A nanobody against a trafficking protein particle complex subunit

A tyrosine stood out at this site, on a strand of the target, with a glutamate beside it and a lysine-bearing helix nearby. The target was a subunit of the eukaryotic trafficking protein particle complex, and the binder was a nanobody of 125 residues. Every structure here, and every gain, loss or tie, was computed rather than measured.

The target sequence: MSLIGQGSNYYFVIVGKSDNPIFELEYTTKSTEKSSENRNLSQFIAHSSLDLIDESSFSANNSNMYLKVIDKFNEYYVTAFVCASSTVKFLLLHDANKIEDASLRAFFTDIYEIYCKFTLNTFYELHTPIRSSVFEKKALALAKKYLP

The starting nanobody: QVQLQESGGGLVQAGGSLRLSCAASGRTSSLLTMGWFRQAPGKEREFVAAIFLSDGDTKYVDSVKGRFTISRDNSKNTVYLEMNSLKPEDTAVYYCGAMQFRLQNFTDPELYEYWGQGTQVTVSS

Structure prediction before any mutation:
């Protein structure tokens, strides 16, 4: 009960075909503690989890891009989403047991939708960093909607 | 939820120094980015400096690099802008902004969730 009300730290990354970050978002809902020294660790954990995506994708059917939790590191979980026809990977680092699977699935599904719409932009080169304020505003709105 | 209050502005001669403060109150543990922006008359609000609370990294607009330093005092939830070697073109209202996110486009004022009221800095020639 108390853990549900304390808030969490989140690190979200979209990774391109060369395992390069093309979009990064840090978000916190904590109300009583300051975040510190999380970014480098979050980047390390997310990058280290990429090999596990290949294992999870191999065992998943082609209609299920949502891979669920693919890695655990101390109190953190890494949840992944991969398009079956794409080398783009979506990863969320979050606190263990603080977010429902339905919320995670919805977050990834909606993030994927805005990403796909963004890639139809004739000026955007796939697998390069996303520099759009419009994309960022939509992403942070989804984070606020689904990540407690 | 979060309130920001700037202080430390004023009139200073070219070449002089000022220290701006931005005191954050409320749920300050939810902040990941704090920054300084400035707006001269007839111009858009422009980025000056940012500090990222998840790793302490700092960023500056090129025109102030080497002259301005952003820093923080976690015990008071205060962010500072030390401004040295001030020029008349630094004259503006300086605003403190903050948000719960760390984003790639940290220089876009529209992404900041909280703002102070601003403090005037005037640099005389």
């Amino acid at each position: 009960m108390s853990l549900i009300g304390q808030g969490s730290n989140y690190y979200f990354v979209i990774v391109g075909k060369s395992d390069n970050p093309i979009f990064e978002l840090e978000y916190t809902t904590k109300s009583t503690e300051k975040s510190s020294e999380n970014r480098n660790l979050s980047q390390f954990i997310a990058h280290s989890s990429l090999d596990l995506i290949d294992e999870s994708s191999f065992s998943a059917n082609n209609s299920n891009m949502y891979l669920k939790v693919i890695d655990k590191f101390n109190e953190y979980y890494v949840t992944a989403f991969v398009c079956a026809s794409s080398t783009v990977k979506f990863l969320l680092l979050h606190d263990a047991n603080k977010i429902e699977d339905a919320s995670l699935r919805a977050f990834f599904t909606d993030i994927y939708e805005i990403y796909c719409k963004f890639t139809l932009n004739t000026f955007y080169e796939l697998h390069t960093p996303i520099r759009s304020s419009v994309f960022e505003k939509k992403a942070l709105a989804l984070a606020k909607k689904y990540l407690p | 939820q979060v309130q920001l209050q700037e202080s430390g502005g004023g009139l200073v001669q070219a070449g002089g120094s000022l220290r701006l403060s931005c005191a954050a109150s409320g749920r300050t543990s939810s902040l990941l980015t704090m920054g300084w922006f400035r707006q001269a008359p007839g111009k858009e609000r422009e980025f000056v400096a940012a500090i990222f609370l998840s790793d302490g990294d700092t960023k500056y607009v090129d025109s102030v690099k080497g002259r301005f330093t952003i820093s923080r005092d976690n015990s008071k939830n205060t962010v500072y802008l030390e401004m040295n070697s001030l020029k008349p073109e630094d004259t503006a209202v300086y605003y403190c902004g903050a948000m719960q996110f760390r984003l790639q486009n940290f220089t876009d004022p529209e992404l900041y969730e909280y703002w102070g009221q601003g403090t005037q800095v005037t640099v005389s020639s």

Numbering ran sequentially along each chain, with no antibody scheme. At the start, the binder's CDR3 lay across that tyrosine, the target's Y27, and the helix from S133 to K144. CDR1 met the target from E26 to K34, and CDR2 reached its E26, N38 and R39. Each mutant was made from the best design so far, the running best.

With the starting design as the baseline, S29Q in CDR1 kept predicted affinity about level. The serine had hydrogen-bonded to the target's backbone from K30 to E33. Glutamine gave up those bonds but rested against S31 through K34, which apparently sufficed. We stayed with serine.

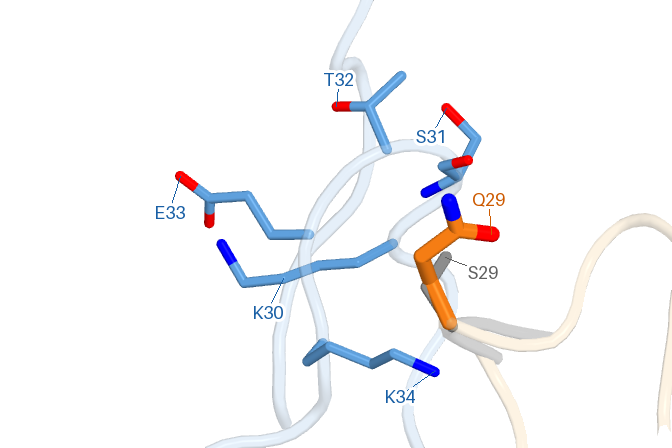
S29Q beside target residues K30 to K34, with the old side chain gray, the new one orange and the target's residues blue. Here and below, any dashes link polar atoms that lie close in one sampled model; the text counts only contacts that most of the models share.

Consider Q100D in CDR3. Relative to the running best, predicted affinity was sharply lowered. Glutamine had leaned on the target's Y27 and hydrogen-bonded to the backbone of T28, whereas the mutant could not be placed reliably. A shorter, charged side chain probably suited that surface poorly.

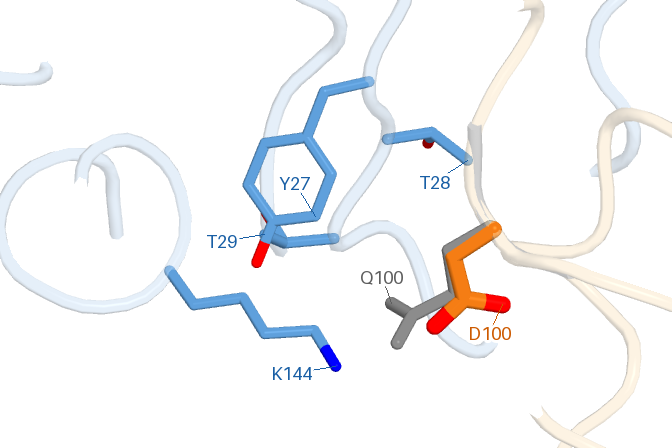
Q100D laid onto the earlier pose, near target Y27, T28, T29 and K144.

Once F106M was introduced into CDR3, modelled binding stayed about the same. Neither side chain touched the target steadily. Elsewhere, binder S29 lost contact with target E33, and binder S54 lost its hydrogen bond to target E26, at no evident cost. The mutation was not kept.

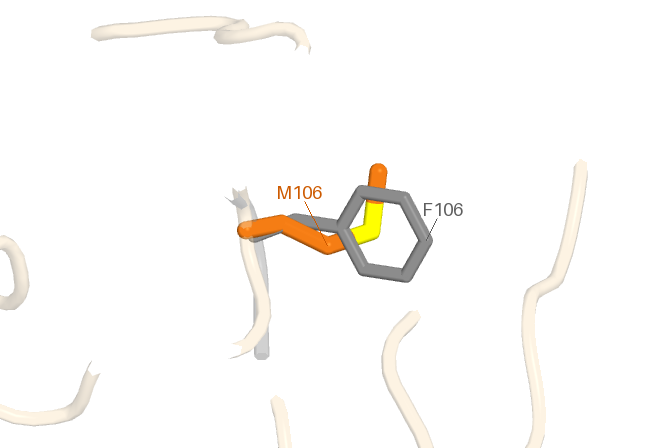
F106M, with no target residue close enough to draw.

When L32R was introduced into CDR1, the predicted complex was far weaker. Leucine had nestled against the target's E26, Y27 and T28, and arginine left no dependable pose. Its length and charge were presumably hard to accommodate against the strand, even with a glutamate nearby.

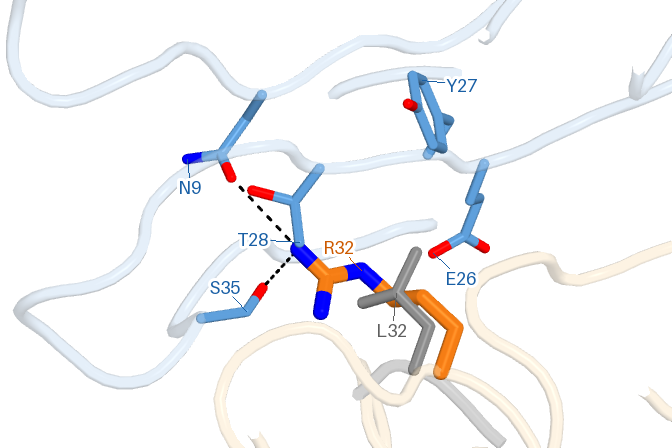
L32R among target N9, E26, Y27, T28 and S35.

Against the running best, Q104E in CDR3 raised predicted affinity. The glutamine's backbone had hydrogen-bonded to target E136. Glutamate instead formed a salt bridge with target R39, though it also sat near the negative charge of E24. Elsewhere, binder E110 settled against target K137, while binder S54 lost its hydrogen bond to target E26 and binder N105 its backbone bond to E136. The new charge pair seems to have outweighed the costs, and Q104E was carried forward.

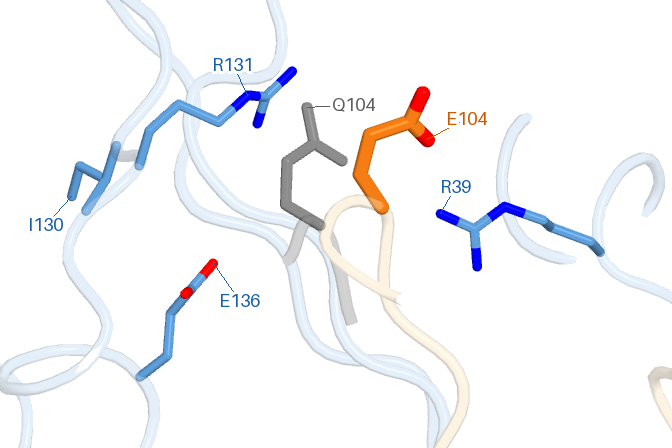
Q104E with target R39, I130, R131 and E136.

Now take R102A, also in CDR3. Computed affinity fell steeply. Arginine had paired backbone to backbone with target E26 and formed a salt bridge to it, while lying against the similarly charged R39. The alanine mutant found no convincing pose. Since alanine can still make backbone bonds, the loss pointed to the side chain.

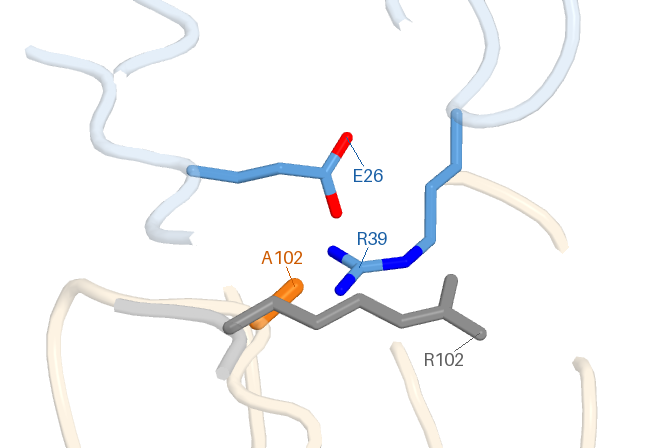
R102A laid onto the earlier pose, beside target E26 and R39.

With F101L introduced next door, predicted binding weakened greatly. The phenylalanine had sat between L25 and Y27 on the target's strand and L140 and K144 on its helix. With leucine, no reliable arrangement emerged, suggesting that hydrophobicity alone could not replace the ring's fit.

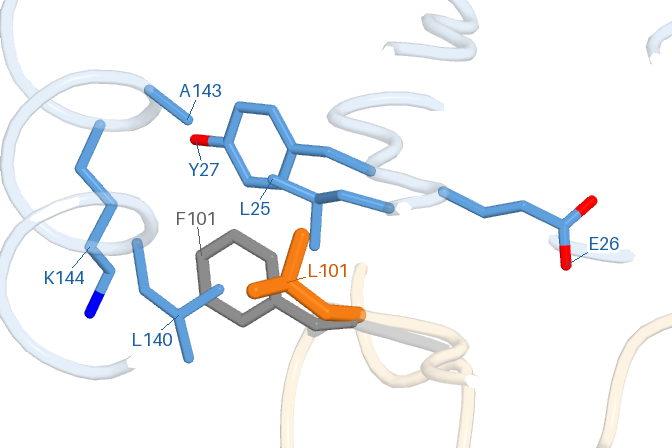
F101L laid onto the earlier pose, among target L25, Y27, L140 and K144.

When F101R was introduced, the modelled complex was far weaker. The ring's contacts with strand and helix gave way to an uncertain pose. Arginine would have brought a positive charge into a largely nonpolar spot beside target K144, probably a poor exchange.

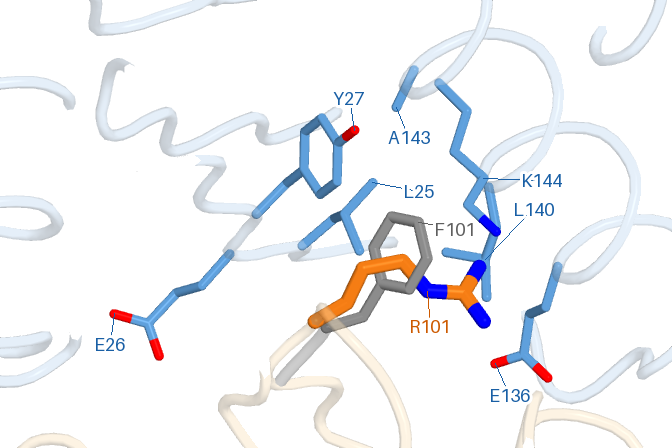
F101R laid onto the earlier pose, among target L25, Y27, E136, L140 and K144.

With the running best as the baseline, S29R left predicted affinity about where it was. By now the serine only grazed the target's K30, S31 and T32. Arginine lay along S31, T32 and E33 but formed no salt bridge, so the added bulk seemed merely tolerated. Serine stayed.

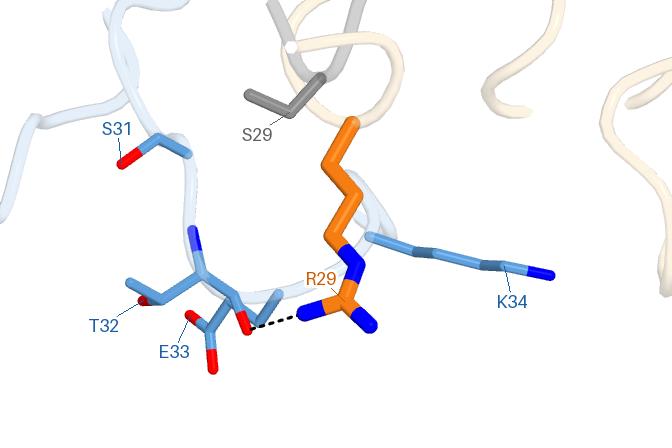
S29R beside target S31, T32, E33 and K34.

Consider S54G in CDR2. Relative to the running best, predicted affinity was raised. The serine no longer had a lasting contact, glycine only brushed target E37, and binder E110 eased away from target K137. Those contacts did not explain the gain, though glycine may have let the loop bend more comfortably. S54G joined Q104E in the running best.

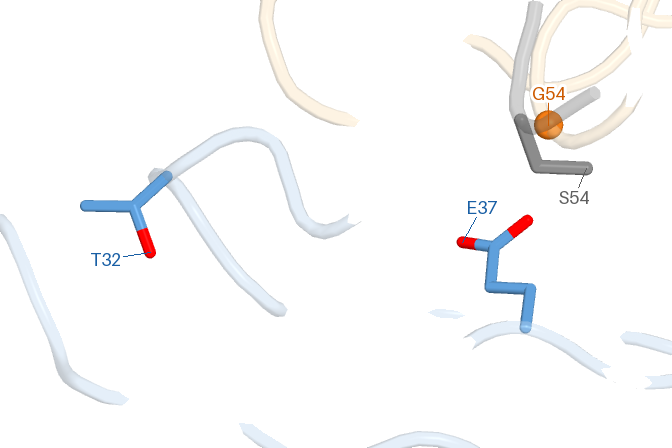
S54G near target T32 and E37.

Once N105R was introduced into CDR3, computed binding weakened drastically. Asparagine had rested against target E136 and hydrogen-bonded to it. Arginine could in principle pair with that glutamate, yet the mutant had no trustworthy pose, perhaps because only a compact side chain fitted there.

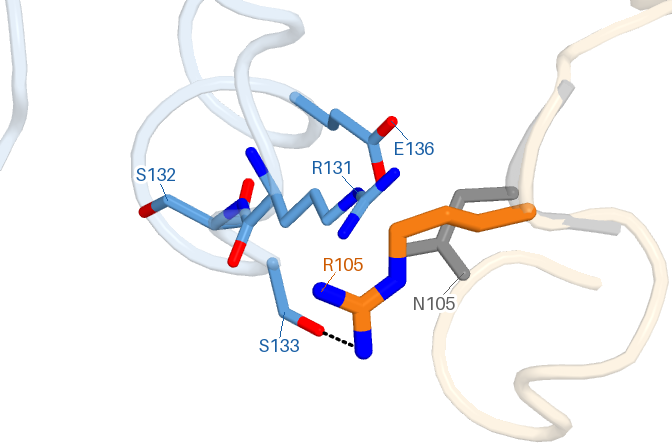
N105R with target R131, S132, S133 and E136.

When E113A was introduced near the end of CDR3, the predicted complex was much weaker. Glutamate had formed a salt bridge with target K144. Alanine could offer no such pairing, and the binder's placement became uncertain, so that bridge probably served as an anchor.

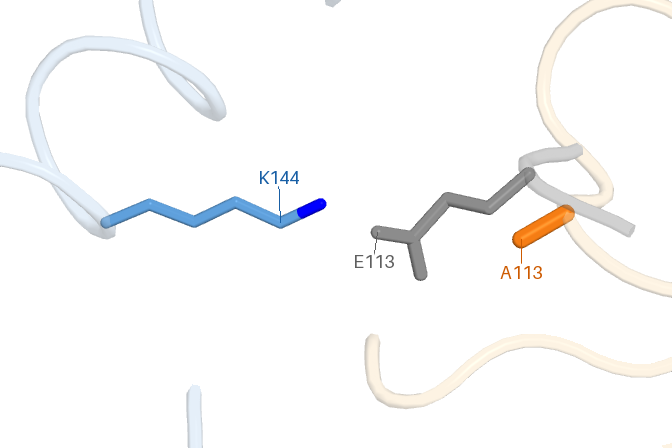
E113A beside target K144.

Compared with the running best, S30T in CDR1 raised modelled affinity. Serine had only skimmed the target's T28 and K30, whereas threonine, with its extra methyl group, settled against T29. The neighbouring binder residue S29 traded a hydrogen bond to target S31 for bonds from its own backbone to T32. The branched side chain may have steadied the loop, and S30T was carried forward.

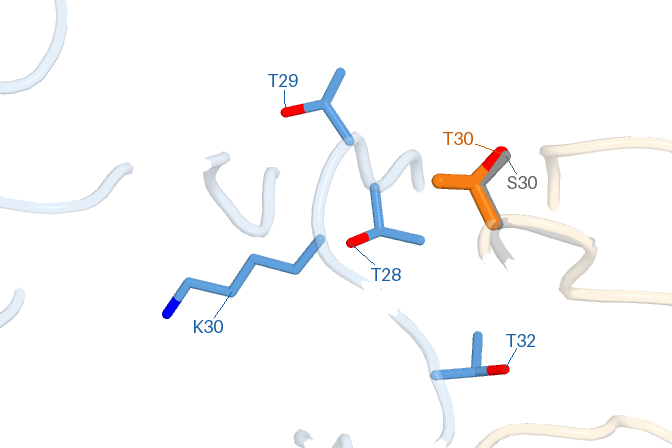
S30T among target T28, T29, K30 and T32.

Consider F106M again, on this newer background. Predicted affinity was sharply lowered. Neither residue held a steady contact itself, but binder T30 lost its contact with target T29, and binder S29 swapped its bonds to target T32 for the earlier one to S31. Binder L103 also gained a contact with target F23. A mutation that had been neutral thus appeared to undo, indirectly, the new CDR1 arrangement.

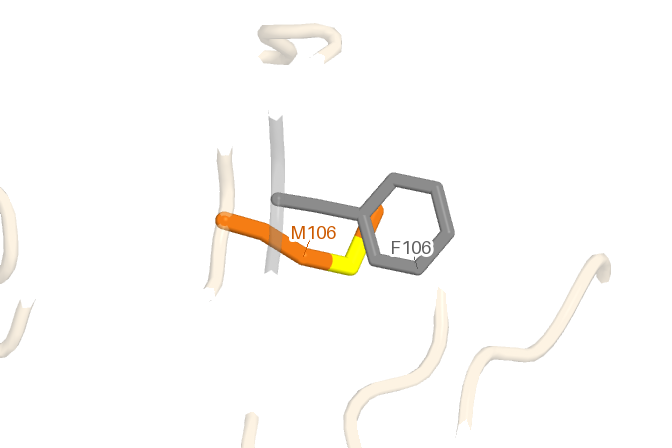
F106M, with no target residue near enough to be shown.

With F101I introduced, modelled binding weakened severely. Where phenylalanine had bridged the target's strand and helix, isoleucine gave no credible pose. Like leucine, it probably lacked the reach and flat face of the ring.

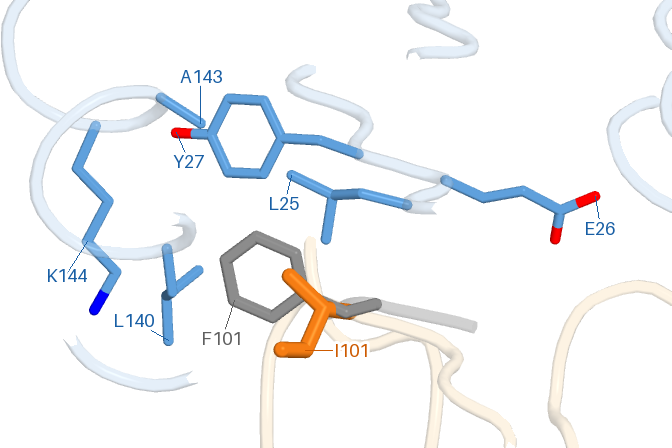
F101I among target L25, Y27, L140 and K144.

When F52Y was introduced into CDR2, the computed complex was far weaker. Neither ring made lasting contact with the target. Binder S29 exchanged its backbone bonds to target T32 for a hydrogen bond to S31, and binder N105 gained one to target S133. The added hydroxyl may have disturbed CDR1, although these shifts did not clearly explain so large a loss.

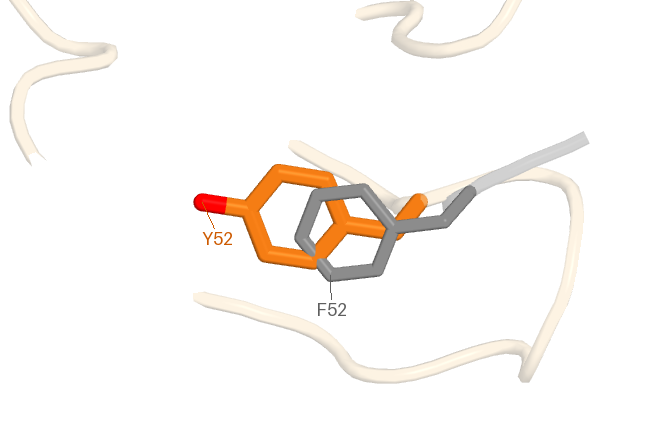
F52Y, with no target residue within drawing range.

With the running best as the baseline, F101W greatly lowered predicted affinity. Tryptophan kept an aromatic face, but the mutant could not be positioned with confidence. Its larger ring system probably overfilled the space among target L25, Y27, L140 and K144.

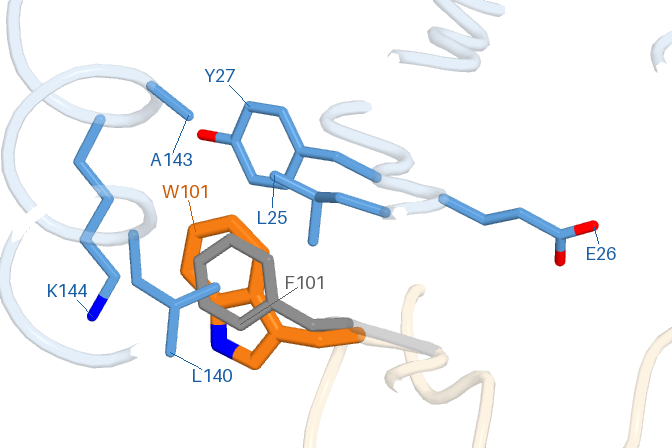
F101W among target L25, Y27, L140, A143 and K144.

Take R102A once more, now with S54G and S30T in place. Predicted affinity was far lower. Alanine removed the side chain that had paired with target E26, and again no settled pose emerged. The gains in the other loops evidently could not compensate.

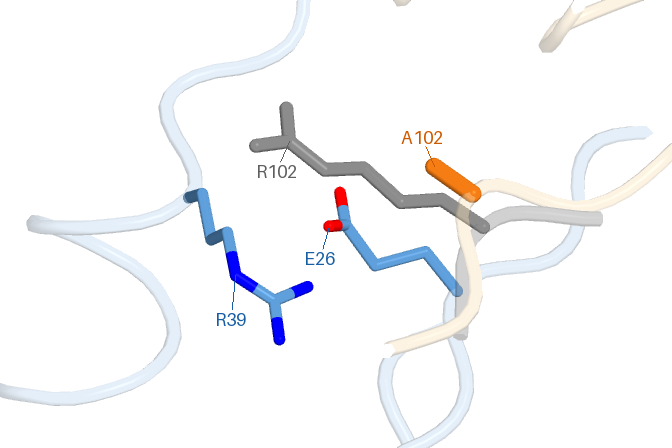
R102A laid onto the earlier pose, with target E26 and R39.

The best design overall therefore carried S30T, S54G and Q104E. It was predicted to bind far better than the starting nanobody, and its interface was modelled with confidence.

The final nanobody: QVQLQESGGGLVQAGGSLRLSCAASGRTSTLLTMGWFRQAPGKEREFVAAIFLGDGDTKYVDSVKGRFTISRDNSKNTVYLEMNSLKPEDTAVYYCGAMQFRLENFTDPELYEYWGQGTQVTVSS

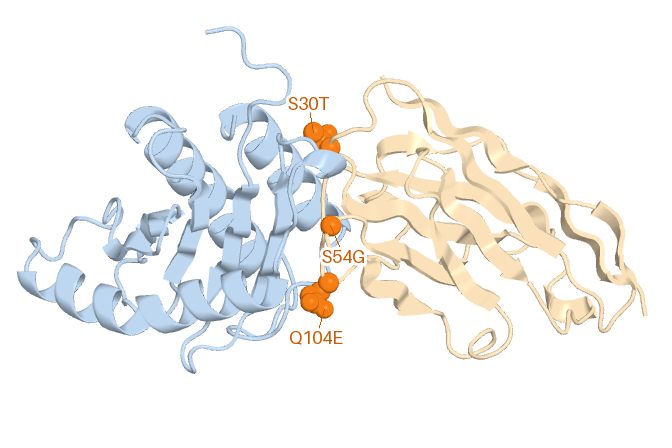
The whole final complex, with the target pale blue, the binder pale orange and the changes S30T, S54G and Q104E as orange spheres.

So what did this target want from a binder? The predictions favored an interface carried by CDR3, with phenylalanine at binder position 101 fitted between the target's strand and helix. Around it they favored complementary charges: binder R102 against target E26, binder E104 against target R39, and binder E113 against target K144. They also favored the binder's neutral amides, Q100 against target Y27 and N105 against target E136. The binder's L103, D108, E110 and L111 made contacts too, but were never varied.

In the binder's other loops, the predictions favored leucine at 32 against the strand, threonine at 30 and glycine at 54, while position 29 tolerated longer polar side chains, at least before S30T. They argued against aliphatic, charged or larger replacements at 101, against alanine at 102 or 113, and against arginine at 32 or 105 and aspartate at 100. In the final background they also favored keeping the binder's F52 and F106, even though neither steadily touched the target.